# Antibody mutations at the interface with ribosomal protein eL31

The target was large ribosomal subunit protein eL31 from unclassified Candidatus Bathyarchaeota.

Target sequence: MSGEETSEERVITINLKRIWEYSGRVRAPKAVRFVREQAARHLKTNPENVKIDEELNRYIWSRGLKHPPRKVRVKAERTEEDMYVLKLAG

Starting antibody Fv, numbered sequentially along each chain: VH: EVQLVQSGAEVKKPGASVKVSCKASGYTITYYRTHWVRQAPGQGLEWIGGIIPKPGITKYRQKFQGRVTMTADTSTSTVYMELSSLRSEDTAVYYCARFGDDDDDDDPVYGFDVWGQGTLVTVSS VL: DVQVTQSPSSLSASVGDRVTITCRSSQSVDDDDGYNTISWYLHKPGKAPQLLIYEISNRASGVPDRFSGSGSGTDFTLTISSLQPEDFATYYCMQDYVMTATFGQGTKVEIK

Predicted structure:
Amino acid sequence: MSGEETSEERVITINLKRIWEYSGRVRAPKAVRFVREQAARHLKTNPENVKIDEELNRYIWSRGLKHPPRKVRVKAERTEEDMYVLKLAG
Amino acid sequence: EVQLVQSGAEVKKPGASVKVSCKASGYTITYYRTHWVRQAPGQGLEWIGGIIPKPGITKYRQKFQGRVTMTADTSTSTVYMELSSLRSEDTAVYYCARFGDDDDDDDPVYGFDVWGQGTLVTVSS
Amino acid sequence: DVQVTQSPSSLSASVGDRVTITCRSSQSVDDDDGYNTISWYLHKPGKAPQLLIYEISNRASGVPDRFSGSGSGTDFTLTISSLQPEDFATYYCMQDYVMTATFGQGTKVEIK
């Protein structure tokens, strides 16, 4: 079967332990930014080209500002050249 | 000391909309999950949806998608739920509730720990 | 869609009885999940629901120690070790995952 470049799924595990060194008041938003930055590095693109889907955003925020997950597994789906959407990996 | 106080009962006709308010005191709503749950006569509790005011995250139960909108005004510590295209089946007591006590880094509470007093919405012709 | 089913739908009991209510979810709750969880609520007519147990087994502030929760996977239990007059109410389990809350249908505990 010929491969579909846009359908290849890549699972990235991102460790968020370093985020817990920050004040609780900033953890969830820093976690979101860090996830985008780390995924962009793995995908060899700029963070501005990496979007977080609604479910992943809800996951990071679902326990409040101060208690993001300690790590997260994400799937990267390519949507356009150098553009990606990150989804929560089950 | 921590309280959620809801707006008063409403009587509406089918096809109308209702907007229920939920005012918080004793904490800052900005980063907390506030959810809405209803109970129709003779029925159990039914989840409608929730909101985190910042960064503006919402989630709605599928059956209400397209009819419900949840908003917040952090300057007045108030969360709102608007339900449109009302039907007689929407007659219920509507509760707002906070999910999670995020104040304690070591012992957060992950459940609906604070509830409003409920708002009766009656939809009749 | 997550389905949450309670058993029994109702029961009659006397003061002092041990009462057990079960909750079954169509979606497994892992021990190390952190984000998929079960909580239990008490609801009396004319009053708002009250949190009893969160994260499967943690008692909420002010809840008497006769209430306990346990379980794993898809099966969870609320136990009232010695029923008191104020415990006649309807009990709900609820599963939360990533801002989606699903209530069981409720268990009405009535005086015999």

All structures and binding effects described here were predicted by computation, and none was measured experimentally.

## The face of the target helix and its margins

The first mutant, heavy R33L, replaced an arginine that lay against target S62 and hydrogen-bonded to its backbone. The mutation appeared to hurt predicted binding, and the starting design remained the current lead. No reliable pose emerged, but the inability of a leucine side chain to donate that bond was a plausible cause.

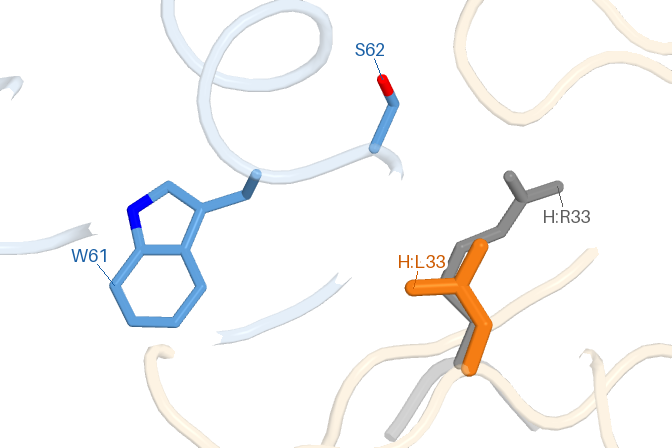
Heavy R33L near target W61 and S62, with the old side chain in gray, the new one in orange and target residues in blue. These views use one predicted model apiece and draw its polar contacts as dashes; a bond that most other predictions lack is treated as absent in the text.

The binder was next changed by light D32L, at a CDR-L1 aspartate with no persistent target contact. A predicted enhancement of binding followed, and this mutant became the current lead. The leucine made no lasting contact either, so the contacts did not explain the gain.

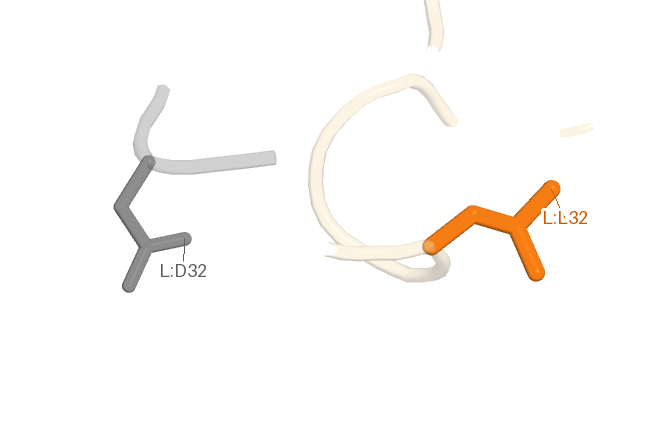
Light D32L, with the old binder overlaid on the new pose and no target residue near enough to draw.

Light V98A shortened a CDR-L3 valine that rested on target R58 and Y59. Swapping in alanine was expected to leave a much weaker binder. The complex could not be placed with confidence; a single methyl group was probably too small to cover this part of the helix.

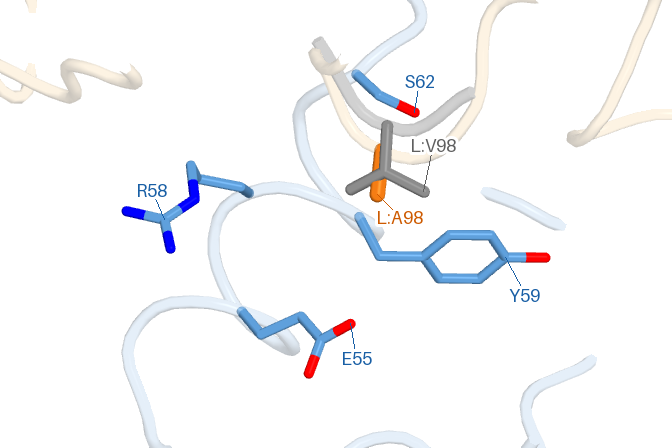
Light V98A beside target E55, R58, Y59 and S62.

Heavy T58V altered a CDR-H2 threonine whose backbone hydrogen-bonded to target R58. The prediction was for worse binding than the current lead. Valine kept the backbone bond, leaving the cost of removing the hydroxyl unexplained by target contacts.

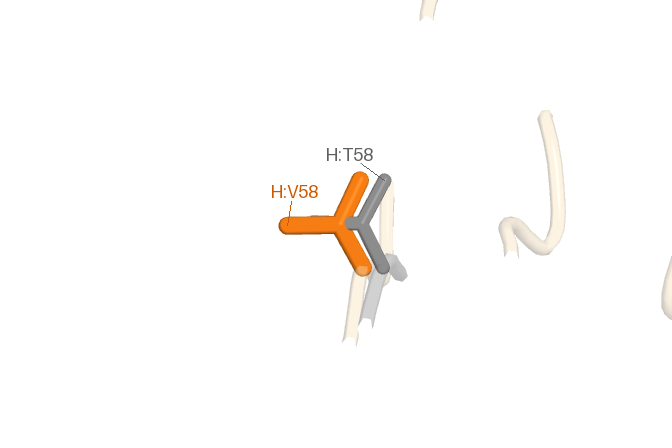
Heavy T58V, with no target residue close enough to be shown.

## The target loop and the flanks of the helix

In heavy D102Q + light D33N, the original heavy-chain aspartate had touched target G64 and K66 and hydrogen-bonded to H67 and the backbone of L65 and K66. The light-chain aspartate had leaned on target Y59 and hydrogen-bonded to it. Applied together, the mutations were predicted to benefit binding, and both entered the current lead.

Heavy Q102 retained the contacts with target G64 and L65, while light N33 stayed against target Y59, bonding through its own backbone. Target K66 lost a hydrogen bond to the heavy D103 backbone but gained a salt bridge with heavy D105. Removing charge from these aspartate-rich loops may have let them settle more favorably, although neither mutation could be credited alone.

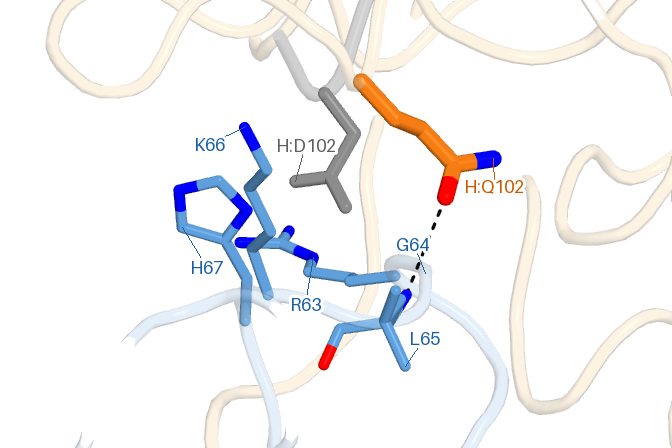
Heavy D102Q alongside target R63, G64, L65, K66 and H67.

Heavy Y110G removed a CDR-H3 ring that lay against target R63. In the model, this seemed to hurt binding. Glycine only grazed that arginine, heavy R33 now sat close to its like charge, and the bridge from heavy D105 to target K66 disappeared. The ring probably both covered target R63 and supported the antibody loop.

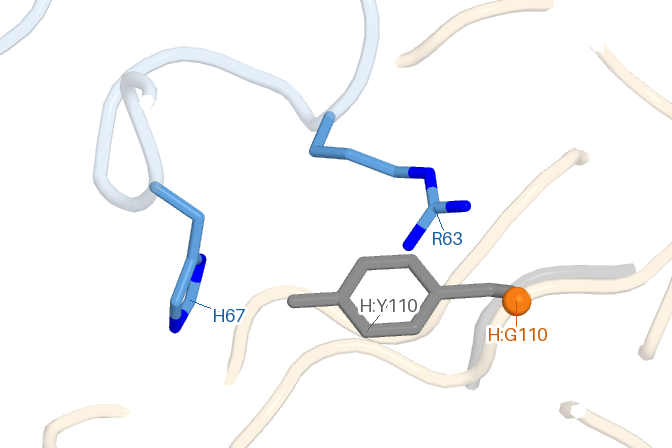
Heavy Y110G with target R63 and H67.

Heavy D105A + light N33T changed the aspartate paired with target K66 and the asparagine that contacted target Y59. The computed consequence was impaired binding. Alanine had no stable target partner, whereas threonine kept the backbone bond to target Y59 but shifted its packing to target G90. Loss of the salt bridge was a likely contributor, though the two effects were not separated.

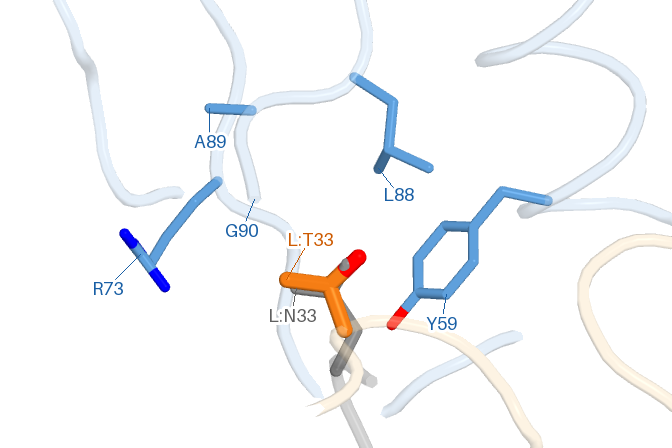
Light N33T among target Y59, R73, L88, A89 and G90.

Heavy I57W enlarged a CDR-H2 isoleucine nestled against target N57, R58 and W61. Introducing tryptophan was predicted to leave a far weaker binder. No dependable pose was obtained, and the indole may simply have been too bulky for this site on the helix.

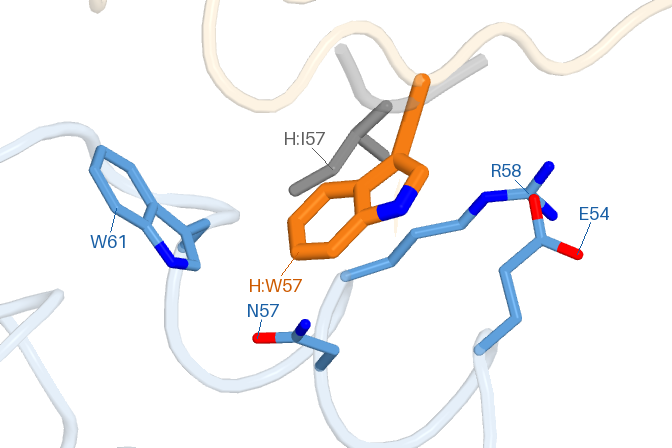
Heavy I57W near target E54, N57, R58 and W61.

Light N36D placed a negative charge where asparagine had only brushed target R63. The computed verdict was worse binding. Aspartate remained at the fringe of that arginine and formed no salt bridge, while heavy Q102 gained a hydrogen bond to the target G64 backbone. The contacts offered no clear explanation, though another unpaired charge in an acidic loop may have been costly.

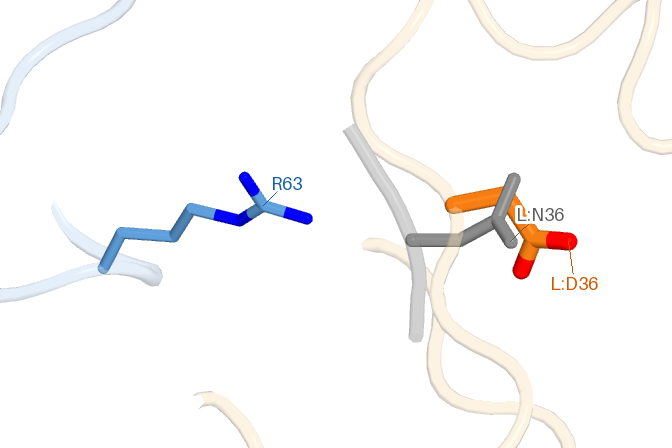
Light N36D beside target R63.

Heavy Y110F removed the hydroxyl from the tyrosine resting on target R63. In this binder, the mutation was predicted to be beneficial, and it was carried into the current lead. Phenylalanine contacted both target R63 and H67. In CDR-L1, light D31 took over packing against target Y59 from light N33 and also hydrogen-bonded to it, while light L32 reached target R73. A less polar ring apparently fitted better here and may have allowed the neighboring loop to adjust.

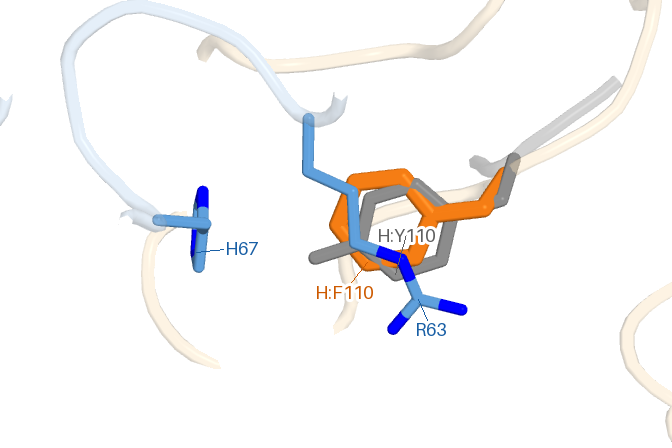
Heavy Y110F with target R63 and H67.

## CDR-L3 and the surface around target S62 and R63

Heavy R33L + light M99E replaced the arginine bonded to the target S62 backbone and a methionine lying across target R58 and S62. The pair appeared to hurt predicted binding severely. No trustworthy pose showed whether glutamate could pair with target R58. Heavy R33L had already been unfavorable alone, so the glutamate's share of the loss was uncertain.

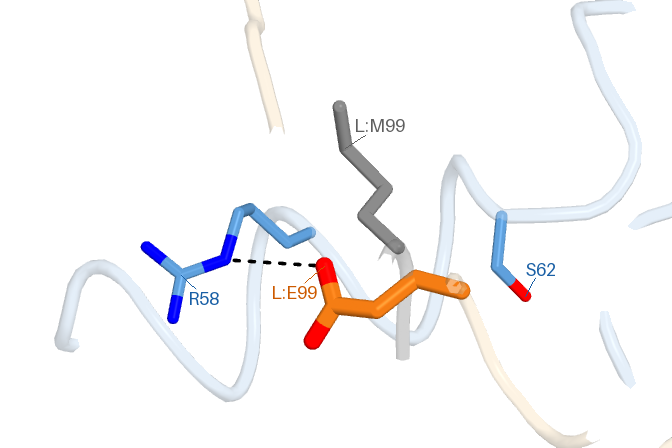
Light M99E near target R58 and S62.

Light V98A was then introduced into the current lead, where the valine touched target E55, R58 and Y59. Impaired binding followed in the prediction. Alanine held no steady contact, and the CDR-L1 contacts from light D31 to target Y59 and from light L32 to target R73 were lost. This again suggested that alanine was too short to reach the helix.

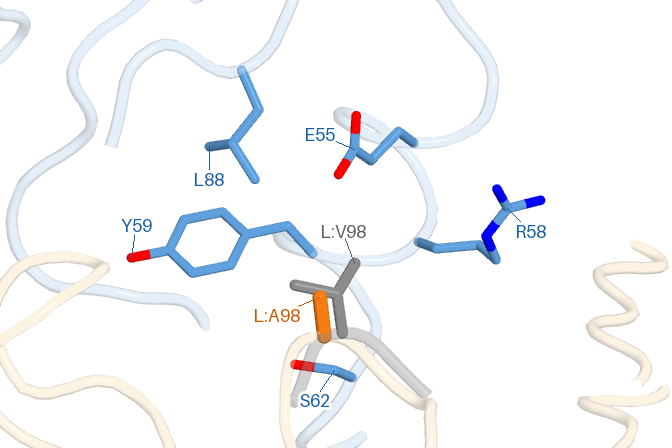
Light V98A with target E55, R58, Y59, S62 and L88.

Heavy R33S + light V98L shortened the arginine at target S62 and enlarged the valine at target E55, R58 and Y59. These exchanges were expected to give a much weaker binder. Serine had no persistent contact, and leucine traded target R58 for L88. Light D31 left target Y59, and light L32 moved from target R73 to G90. New contacts from light Y35 to target P68 and a salt bridge from light D96 to target R63 did not compensate. The missing arginine probably mattered, but leucine may also have fitted poorly.

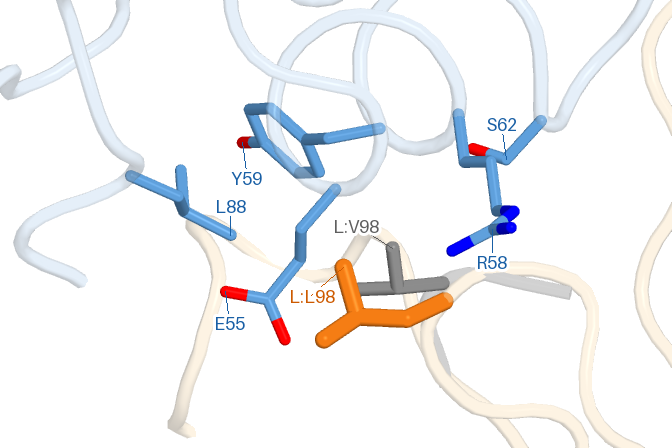
Light V98L among target E55, R58, Y59, S62 and L88.

Heavy F110E put a carboxylate in place of the ring adjoining target R63 and H67. The prediction was for far worse binding. Glutamate lay against target R63 and formed a salt bridge with it, but no longer touched H67, and the light D31 and L32 contacts vanished. Charge pairing thus seemed a poor substitute for an aromatic face.

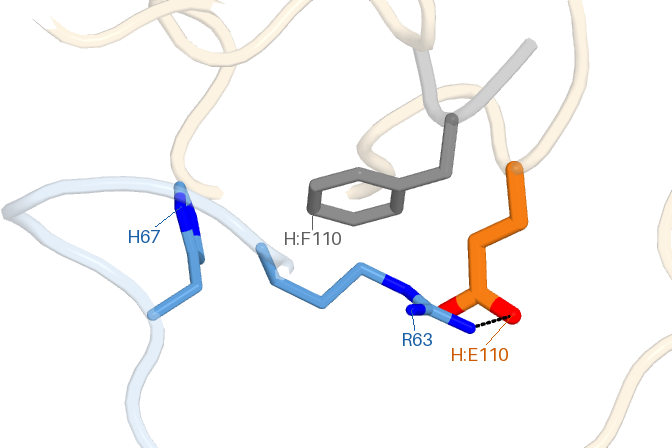
Heavy F110E beside target R63 and H67.

Heavy F99D replaced a CDR-H3 phenylalanine that made only marginal contact with target S62. Applied to the current lead, it was predicted to be strongly detrimental to binding. The pose was uncertain, and so slight a contact could hardly explain the loss. The ring may instead have supported the antibody's own loops.

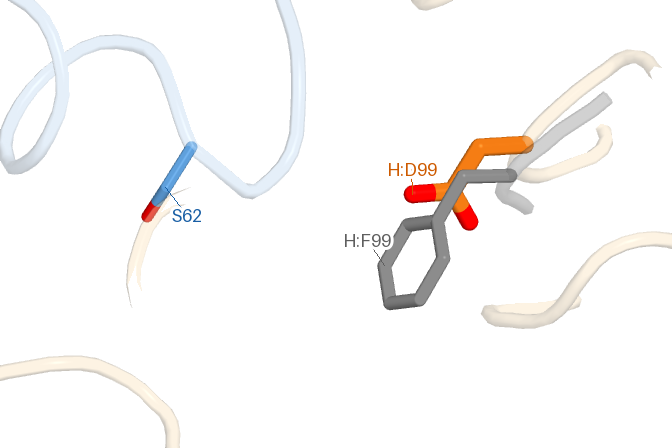
Heavy F99D near target S62.

Light V98M+M99W enlarged adjacent residues that together covered target E55, R58, Y59 and S62. The combination seemed to hurt modelled binding. Light M98 exchanged target R58 for L88, while light W99 kept its predecessor's partners and hydrogen-bonded to the target R58 backbone. Heavy I57 picked up target N57, but the light D31 and L32 contacts were lost. Extra bulk in CDR-L3 may have displaced CDR-L1.

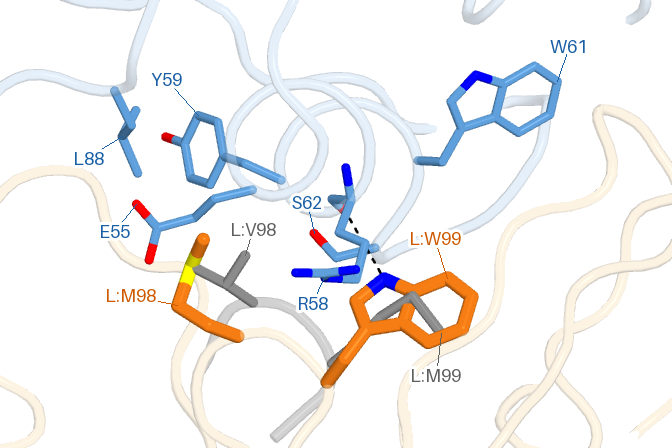
Light V98M+M99W with target E55, R58, Y59, W61, S62 and L88.

## Heavy-chain loops at target K66, H67 and W61

Heavy D105Q+P108N changed the aspartate bridged to target K66 and a proline resting on target H67. What followed was a large predicted impairment of binding. Glutamine found no stable partner, asparagine stayed on target H67 and added a hydrogen bond, and the light D31 and L32 contacts disappeared. Loss of the charge pair, of proline's rigidity or of both could have been responsible.

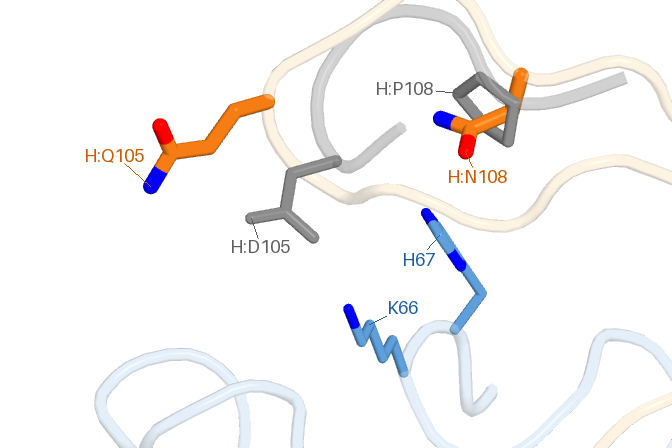
Heavy D105Q+P108N beside target K66 and H67.

Heavy P55S+F110Y replaced a CDR-H2 proline that lay on target W61 and restored the hydroxyl to the ring at target R63 and H67. Swapping in both was predicted to leave a far weaker binder, and no convincing pose resulted. Tyrosine had already compared unfavorably with phenylalanine, and serine may have added to the loss by removing a nonpolar surface from the tryptophan.

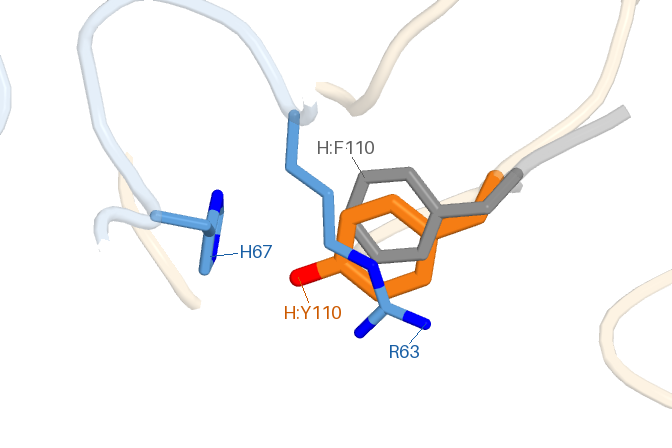
Heavy F110Y with target R63 and H67.

## The interface as a whole

The best design overall carried heavy D102Q+Y110F and light D32L+D33N. It was predicted to bind far better than the starting antibody, and its interface was modelled with confidence.

Final sequence: VH: EVQLVQSGAEVKKPGASVKVSCKASGYTITYYRTHWVRQAPGQGLEWIGGIIPKPGITKYRQKFQGRVTMTADTSTSTVYMELSSLRSEDTAVYYCARFGDQDDDDDPVFGFDVWGQGTLVTVSS VL: DVQVTQSPSSLSASVGDRVTITCRSSQSVDDLNGYNTISWYLHKPGKAPQLLIYEISNRASGVPDRFSGSGSGTDFTLTISSLQPEDFATYYCMQDYVMTATFGQGTKVEIK

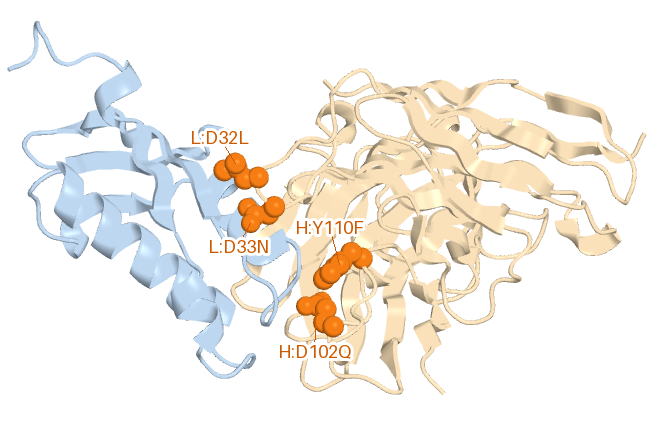
The final complex, with the target in pale blue, the binder in pale orange and side chains that differ from the start as orange spheres.

On the target helix, the predictions favored close-fitting, largely nonpolar side chains. Heavy Y31, I52, P55 and I57 surrounded target W61, while light V98 and M99 covered target E55, R58, Y59 and S62. Polar anchors came from arginine at heavy 33, bonded to the target S62 backbone, and from the heavy T58 backbone, bonded to target R58.

Along the target loop, they favored phenylalanine at heavy 110, which flanked target R63 together with light Y35, while light E55 supplied the countercharge. Heavy Q102 bonded to the target L65 backbone, acidic heavy D105 paired with target K66, and heavy P108 rested on target H67. In CDR-L1, the preferred design had uncharged residues at light 32 and 33, with light D31 bonded to target Y59.

The predictions disfavored shrinking light V98, placing tryptophan at heavy 57, removing the rings at heavy 99 and 110, adding charge at light 36, and making heavy 33 or 58 nonpolar. Paired mutations that enlarged CDR-L3 residues or removed heavy D105 or an interface proline also fared poorly. A new salt bridge or hydrogen bond did not improve predicted binding when it came at the expense of the aromatic and CDR-L1 packing.